Client: My target is the sulfurtransferase complex subunit TusB from a Halieaceae bacterium: MVLHMLYGMEQLPECAALLTSADTVIVMEPATITIDSNTLSSLPCPAFALDTAALTTPDDENLPRIDVAKWVELTSRYSHSMTWR

The starting binder is an antibody Fv: VH: QVQLQESGPGLVKPSETLSLTCTVSGGSISSGNYLWGWIRQPPGKGLEWIGSIYPTVVTTYNPSLKSRVTISVDTSKNQFSLKMNSMTAADTAVYYCARISLRRGDDDDDDDDDGINYWGQGTLVTVSS VL: QSALTQPPSVSGAPGQRVAISCTGSSANFGPGVYLHWYQQLPRTAPKLLIYGDSNRPSGVPDRFSGSQSGTSASLVITGLQPEDEADYFCQSLRIAYLISVFGTGTKVTVL

Predicted complex (target, then binder):
């Protein structure tokens, strides 16, 4: 069970190749990345967008949003994490 | 064995708010990788997903109902709830609560069957003056 | 978000094969989607029949099978039995987004 922290969507295909249904993905900087909706639609596990105070994406029907407190809570649920830059 | 039971009023007046609670026994709402959802079925019609909570991270909703629905969880009581505003006769239905697994194959020491969704028995809610 | 389309009814004699289609927008099909089928007997809650496209829970006969292709899914019942007379619903759960939609339902009649 791995928590994947994704900073660049260019890394999403490589990240997706490692995912299991027990994993979780967090898109760490959603407003600075072009979202690949086709690859996101094929993920075998939940994916969240970190909603930082500096950037807001208007009402996109994409990923569910989490704040920093929820991000910290998720990290406590997973024994392993991977960062994708 | 996980069991779910709906509770709440069977009769709601038009324009008022429906409030239902699902009580979970035989397992913790906070444990595992699950969605806890509400589904309804008007008499003689099909199933409609209302929304789900991934506790305590996010709640997701059917877009057609989102403006008037709130789902919440109380982990200390092992319950989750549905609140639906502005009820009309079209909202008369059997309301089910359910647990949906997000795991593919539960190969760990979890006692739940892989891919099994647990449903409550359902509760009829009638909207009538 | 529109319900997935199913035929309103299908029928067959005992021992025959029936198939139920489930179709909709491309967003509700494919690798990132758990596609489930439920059987609903009269006045009861739906019961999981097929999960994750084609898997049968323990206790479901192998005459029930499911598949997914393109923007379509299918439930097939072979060797139709009188006890198979029920309503059948497909459900698409989009895993990354945590959203779901049900099909319109199909009544199976055993002649």
């Amino acid at each position: 069970m791995v928590l994947h922290m994704l900073y660049g969507m260019e890394q999403l295909p490589e990240c997706a190749a490692l995912l299991t249904s027990a994993d979780t993905v967090i898109v760490m900087e959603p407003a600075t990345i072009t979202i690949d909706s086709n690859t996101l639609s094929s993920l075998p596990c939940p994916a969240f967008a970190l909603d930082t105070a500096a950037l807001t994406t208007p009402d996109d029907e994409n990923l569910p949003r989490i704040d920093v407190a929820k991000w910290v809570e998720l990290t406590s649920r997973y024994s392993h994490s991977m960062t994708w830059r | 064995q996980v069991q779910l039971q709906e509770s709440g009023p069977g009769l709601v007046k038009p324009s008022e708010t429906l409030s239902l609670t699902c009580t979970v026994s035989g397992g913790s709402i906070s444990s595992g990788n699950y969605l806890w959802g509400w589904i309804r079925q008007p008499p003689g019609k099909g199933l409609e997903w209302i929304g789900s909570i991934y506790p305590t991270v996010v709640t997701t909703y059917n877009p057609s109902l989102k403006s008037r629905v709130t789902i919440s969880v109380d982990t200390s009581k092992n319950q989750f709830s549905l609140k639906m505003n502005s009820m009309t006769a079209a909202d008369t239905a059997v309301y089910y609560c359910a647990r949906i697994s997000l795991r593919r194959g539960d190969d760990d020491d979890d006692d739940d069957d892989d891919g099994i969704n647990y449903w409550g028995q359902g509760t009829l809610v009638t909207v009538s003056s | 978000q529109s319900a997935l389309t199913q035929p309103p009814s299908v029928s067959g004699a005992p021992g025959q094969r029936v198939a139920i289609s489930c179709t909709g927008s491309s967003a509700n099909f494919g690798p990132g989607v758990y596609l489930h089928w439920y059987q609903q007997l009269p006045r009861t809650a739906p019961k999981l029949l097929i999960y994750g496209d084609s898997n049968r829970p323990s206790g479901v006969p192998d005459r029930f099978s499911g598949s997914q292709s393109g923007t379509s899914a299918s439930l097939v019942i072979t060797g139709l039995q009188p006890e198979d007379e029920a309503d059948y619903f497909c459900q698409s759960l989009r895993i990354a987004y945590l959203i779901s939609v049900f099909g319109t339902g199909t009544k199976v009649t055993v002649l």

Where do they meet?

Consultant: All structures and mutation effects here are inferred from computer predictions, not measured. HC and LC mark the binder's heavy and light chains, each numbered sequentially.

HC CDR2 rests against target Phe48, Pro64 and Leu74 and hydrogen-bonds to Glu73 and Arg77. LC CDR3 covers target Ser41, Pro44 through Phe48, Asn62 and Leu63, while HC CDR3 reaches target Ser21.

Client: HC Tyr54 lies against target Phe48. What does Tyr54Phe do?

Consultant: It scores level with the start, which remains the incumbent, our best design so far. The ring still meets target Phe48, so the hydroxyl seems dispensable.

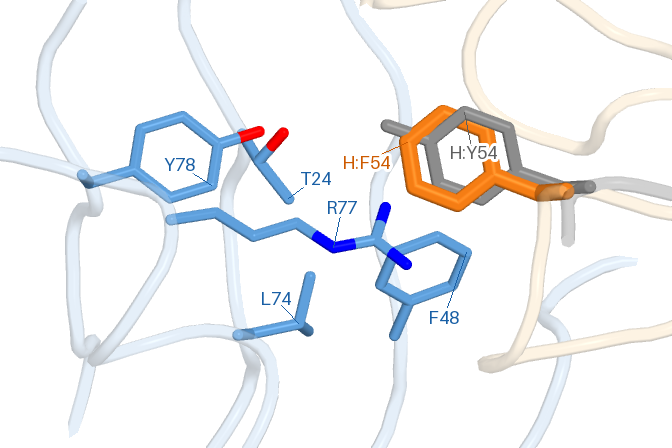
HC Tyr54Phe near target Phe48 and Leu74, with the old side chain gray, the new one orange and target residues blue. The close-ups each come from a single predicted structure, whose polar contacts are dashed; a bond that most other predictions lack is treated as absent in the text.

Client: And LC Ile95Leu/Tyr97Trp? Ile95 contacts target Pro44 and Cys45; Tyr97 contacts target Ser41, Asn62 and Leu63.

Consultant: That candidate scores below the incumbent. Leucine keeps the same partners, while tryptophan trades target Asn62 for Leu40 and Glu61. The larger ring may fit poorly, but neither mutation is isolated.

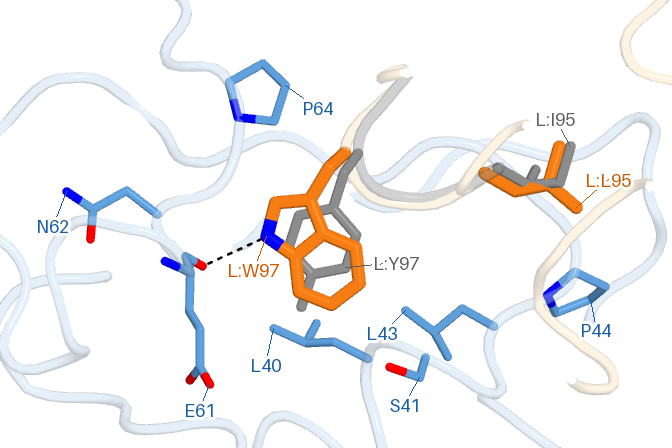
LC Ile95Leu/Tyr97Trp near target Leu40, Pro44 and Glu61.

Client: What about LC Tyr34Thr/Arg94Glu? Tyr34 grazes target Ser21 and Pro44, and Arg94 grazes target Ser41.

Consultant: It comes out far behind, with no reliable placement on the target. One or both original residues may support the loops' shape.

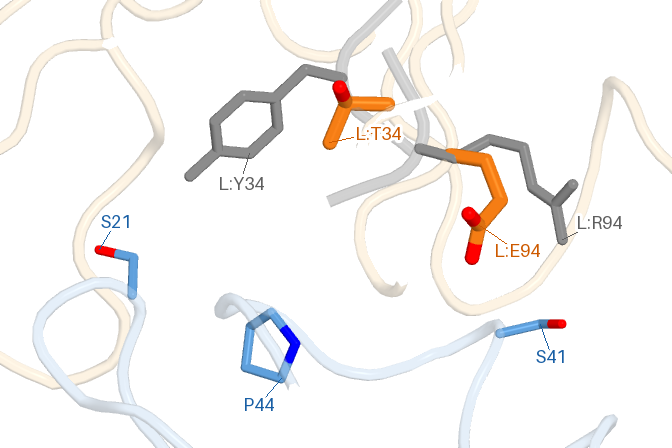
LC Tyr34Thr/Arg94Glu overlaid on the incumbent's pose, with target Ser21, Ser41 and Pro44.

Client: LC Gly32 skims target Ser41, Ser42 and Leu43. How does Gly32Asp fare?

Consultant: Far below the incumbent, and its pose is uncertain. There may be little room for a side chain.

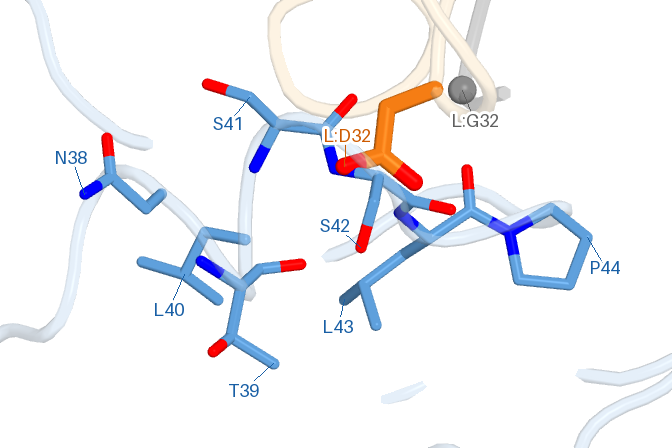
LC Gly32Asp overlaid on the incumbent's pose, with target Ser41, Ser42 and Leu43.

Client: And LC Gly32Gln, at the same spot?

Consultant: Also far behind, although glutamine reaches target Ser42. Charged and neutral replacements both suffer, suggesting that glycine's small size or backbone freedom matters.

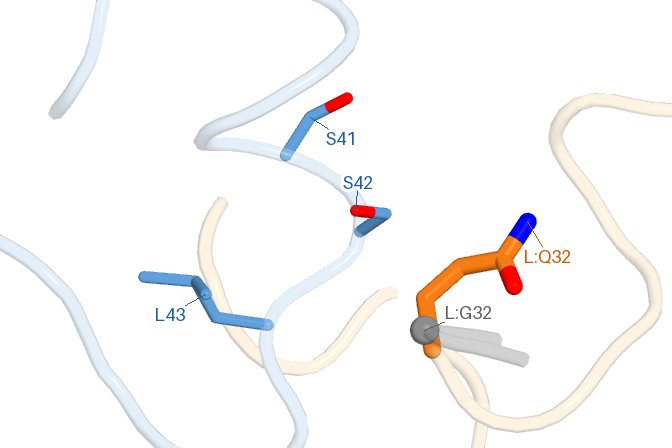
LC Gly32Gln beside target Ser41, Ser42 and Leu43.

Client: What of LC Tyr34Phe/Ala96Leu? Tyr34 brushes target Ser21 and Pro44, and Ala96 shares a backbone hydrogen bond with target Ala47.

Consultant: The prediction puts it behind. Phenylalanine settles against target Ser21 and Pro44, and leucine against Leu40, Ser41 and Leu63, but the Ala47 bond disappears. Added bulk may displace the loop.

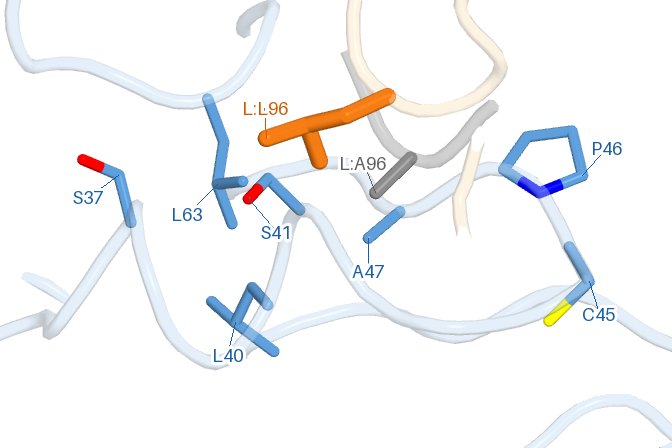
LC Ala96Leu near target Leu40, Ala47 and Leu63.

Client: Consider HC Thr56Glu with LC Ala96Phe/Tyr97Trp. The threonine hydrogen-bonds to target Glu73 and the alanine to Ala47; the tyrosine meets target Ser41, Asn62 and Leu63.

Consultant: This scores below the incumbent. Both hydrogen bonds go, and phenylalanine takes over target Asn62 and Leu63, leaving tryptophan only Ser41. Glutamate sits against target Glu73, so charge repulsion and crowding could both contribute.

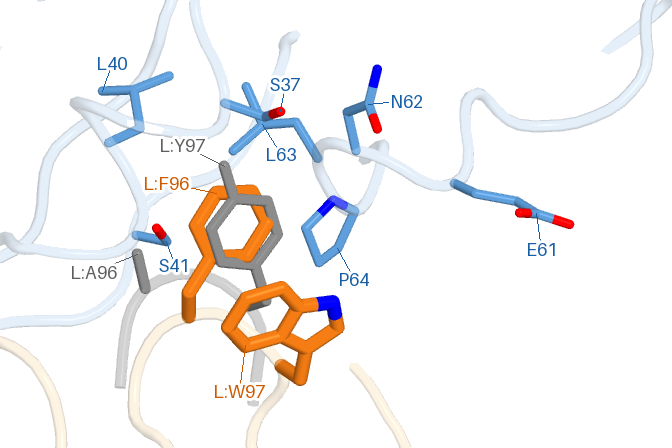
LC Ala96Phe/Tyr97Trp near target Ser41, Asn62 and Leu63.

Client: How about HC Gly32Phe/Tyr54Phe? This glycine has no consistent target partner, while the tyrosine meets target Phe48.

Consultant: It comes out ahead and becomes the incumbent. HC Phe32 nestles against target Leu74, Arg77 and Tyr78, and HC Phe54 against target Pro46 and Phe48. Since Tyr54Phe alone is neutral, the gain probably comes from the new ring covering the helix's nonpolar surface.

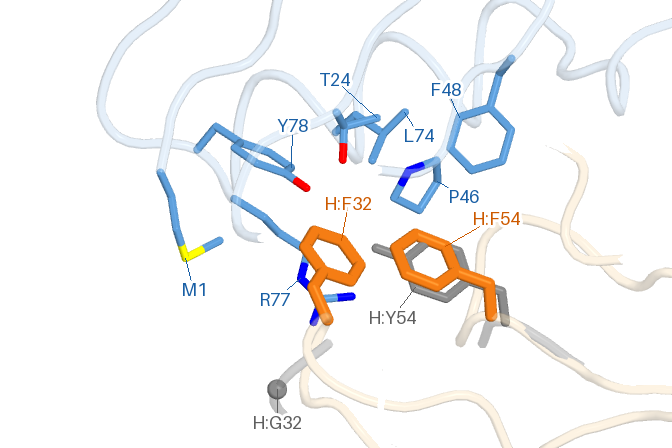
HC Gly32Phe/Tyr54Phe with target Phe48, Leu74, Arg77 and Tyr78.

Client: Suppose that ring changes, in HC Phe32Met with LC Gly32Leu/Arg94Ser. Both LC residues lightly touch the target around Ser41.

Consultant: The candidate falls far behind and has no dependable pose. Losing LC Gly32 could be enough, judging by its earlier replacements.

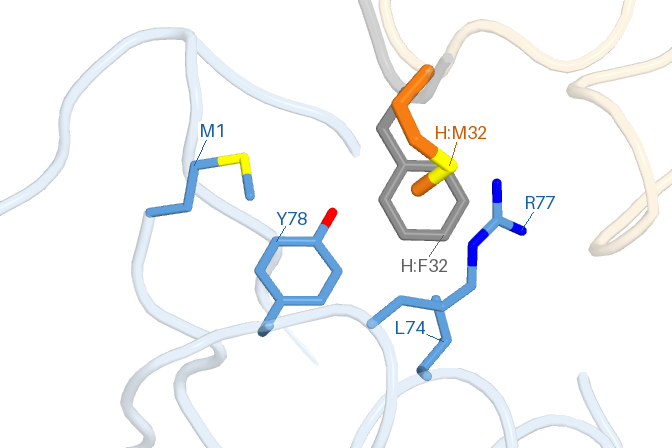
HC Phe32Met with target Leu74, Arg77 and Tyr78.

Client: And HC Phe32His with LC Gly32Leu/Tyr97Leu? That changes the same ring and glycine, plus the tyrosine against target Ser41, Asn62 and Leu63.

Consultant: It scores far below the incumbent, again without a clear placement. LC Gly32Leu is a shared suspect, but the effects cannot be separated.

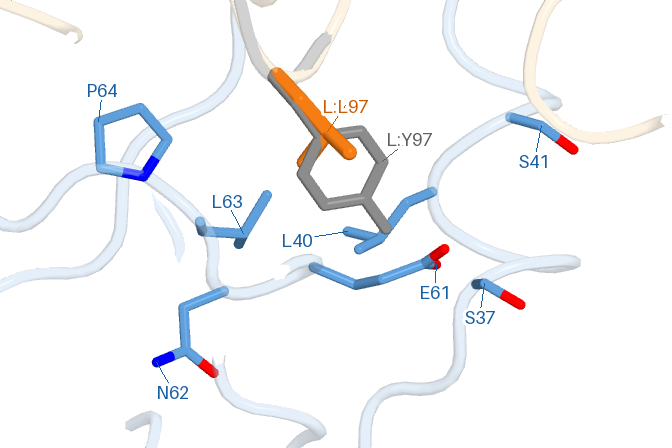
LC Tyr97Leu with target Ser41, Asn62 and Leu63.

Client: HC Arg103 just reaches target Ser21 and Ala22. What happens with Arg103Leu?

Consultant: It scores above the incumbent and is carried forward. Its backbone now hydrogen-bonds to target Ser21. Removing a long, charged side chain may let the loop settle closer.

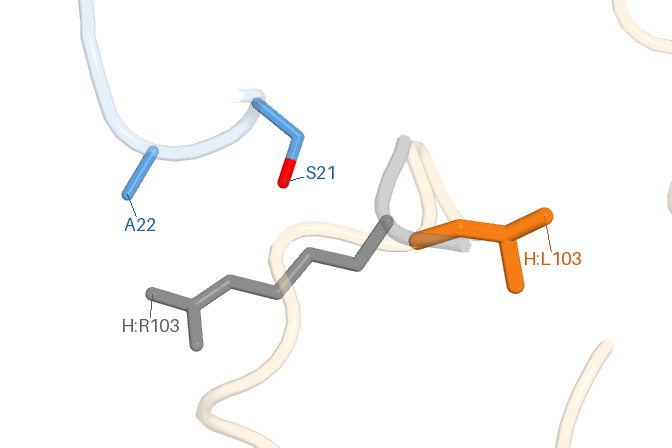
HC Arg103Leu beside target Ser21 and Ala22.

Client: HC Pro55 now only grazes target Arg77. What about Pro55Leu?

Consultant: Roughly a tie, so the incumbent stays. Leucine contacts target Arg77 and Tyr78, and its backbone bonds to Arg77. Losses elsewhere, including HC Phe32's contact with target Leu74, may offset that.

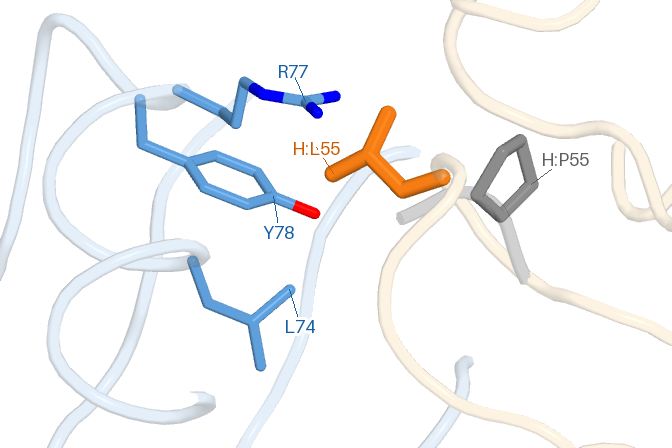
HC Pro55Leu near target Arg77 and Tyr78, with the old binder overlaid on the new pose.

Client: And HC Thr56Met/Leu102Phe? Thr56 hydrogen-bonds to target Glu73 and, through its backbone, Lys70. HC Leu102 brushes target Pro46.

Consultant: Far behind in the prediction. Phenylalanine makes fuller contact with target Pro46, but methionine keeps neither hydrogen bond. Losing those polar links plausibly hurts, though the ring may contribute.

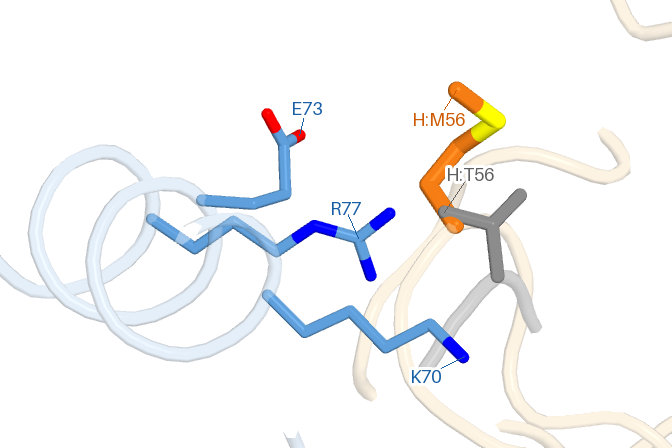
HC Thr56Met near target Lys70, Glu73 and Arg77.

Client: What about HC Phe32Gly/Thr56Ser/Val57Met? It changes the ring on the helix, that same threonine, and a valine against target Phe48 and Leu74.

Consultant: It scores below the incumbent. Methionine spreads across target Lys70, Glu73, Leu74 and Arg77, but glycine loses the ring's contacts and serine the hydrogen bonds. Those losses seem to outweigh the gains.

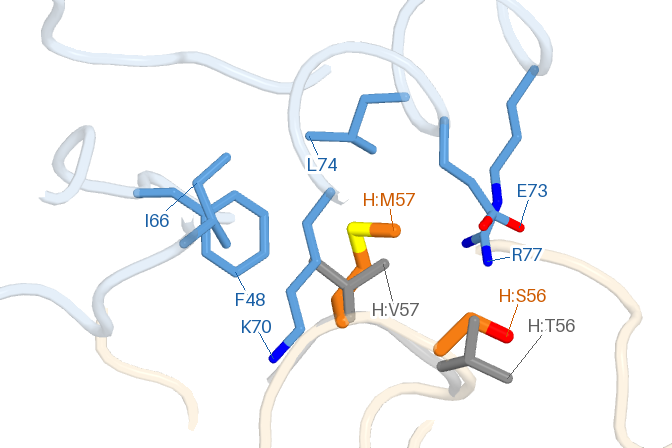
HC Thr56Ser/Val57Met with target Phe48, Lys70, Glu73 and Leu74.

Client: And HC Phe32Arg alone, where the ring meets target Leu74, Arg77 and Tyr78?

Consultant: That comes out far behind. Arginine touches target Met1 and bonds to the Arg77 backbone, but gives up Leu74 and Tyr78. This suggests the patch prefers a nonpolar ring to another positive charge.

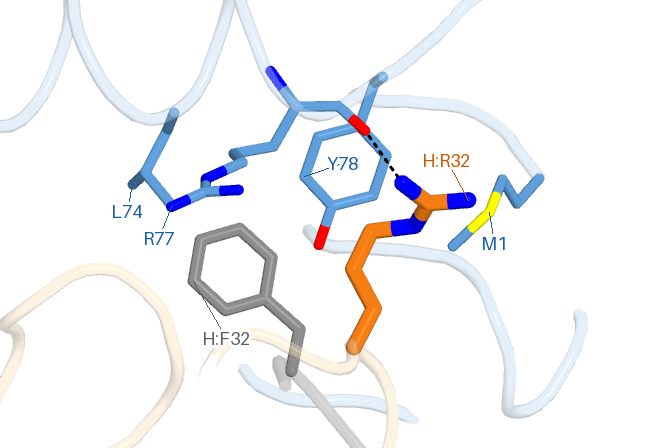
HC Phe32Arg with target Met1, Leu74, Arg77 and Tyr78.

Client: How does HC Pro55Leu do with LC Tyr97Asn/Leu98Gln? The proline grazes target Arg77; the tyrosine meets target Ser41, Asn62 and Leu63; LC Leu98 meets target Pro46 and Phe48.

Consultant: It comes out ahead, giving a new incumbent. LC Asn97 hydrogen-bonds to the target's Glu61 backbone and touches Pro64, while LC Gln98 retains target Phe48. HC Leu55 engages target Arg77 and Tyr78. Pro55Leu alone ties, so the LC pair probably matters, perhaps because a short amide suits the target loop's backbone.

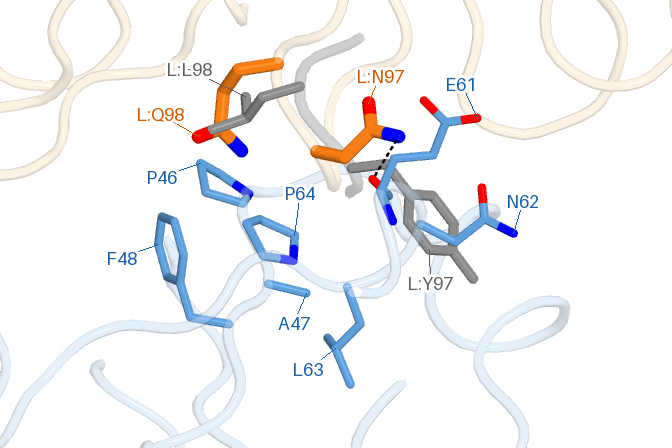
LC Tyr97Asn/Leu98Gln near target Phe48, Glu61 and Pro64.

Client: HC Asn33 now rests against target Ala22. What does Asn33Arg do?

Consultant: It scores about the same and is not kept. Arginine also meets target Ala22, so its length and charge apparently add little.

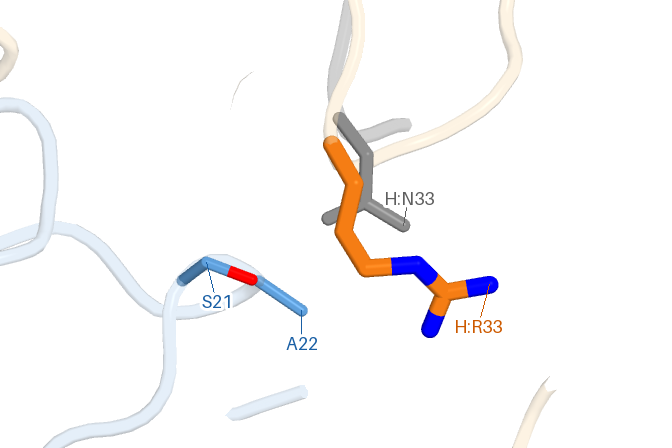
HC Asn33Arg beside target Ser21 and Ala22.

Client: Which design is best overall?

Consultant: The one carrying HC Gly32Phe/Tyr54Phe/Pro55Leu/Arg103Leu and LC Tyr97Asn/Leu98Gln: VH: QVQLQESGPGLVKPSETLSLTCTVSGGSISSFNYLWGWIRQPPGKGLEWIGSIFLTVVTTYNPSLKSRVTISVDTSKNQFSLKMNSMTAADTAVYYCARISLLRGDDDDDDDDDGINYWGQGTLVTVSS VL: QSALTQPPSVSGAPGQRVAISCTGSSANFGPGVYLHWYQQLPRTAPKLLIYGDSNRPSGVPDRFSGSQSGTSASLVITGLQPEDEADYFCQSLRIANQISVFGTGTKVTVL

It scores far above the start, with a confidently predicted interface.

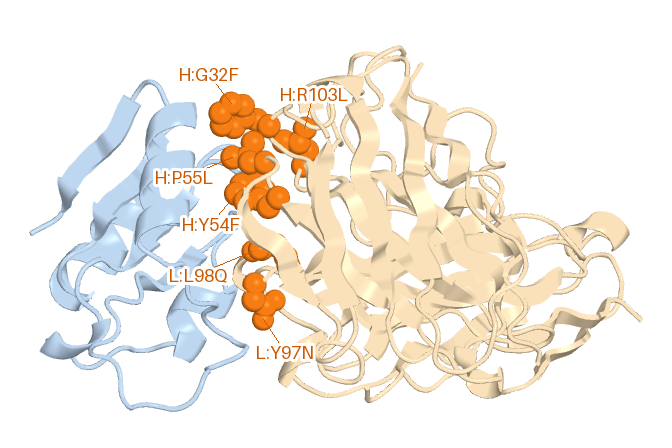
The final complex, with the target pale blue, the binder pale orange and mutated side chains as orange spheres.

Client: So what does this target want from a binder?

Consultant: The predictions favor nonpolar cover for target Phe48 and the surface around Leu74, Arg77 and Tyr78. Phenylalanine at HC 32 has the clearest support, alongside an aromatic ring at HC 54 and the retained HC Val57 and Val58. LC Ile95 covers target Pro44 and Cys45.

Around that core, they favor compact hydrogen-bonding residues: HC Thr56 at the helix, LC Ala96 pairing backbones with target Ala47, and LC Asn97 reaching target Glu61, though the evidence comes from combined mutations. Leucine is preferred to arginine at HC 103, even though its bond to target Ser21 is not evident in the final complex.

They argue most clearly against replacing LC Gly32 or putting arginine at HC 32. More tentatively, avoid bulk at LC 96, replacing HC Thr56, or changing LC Tyr34 and Arg94 together. A residue with only slight target contact is not necessarily free to change.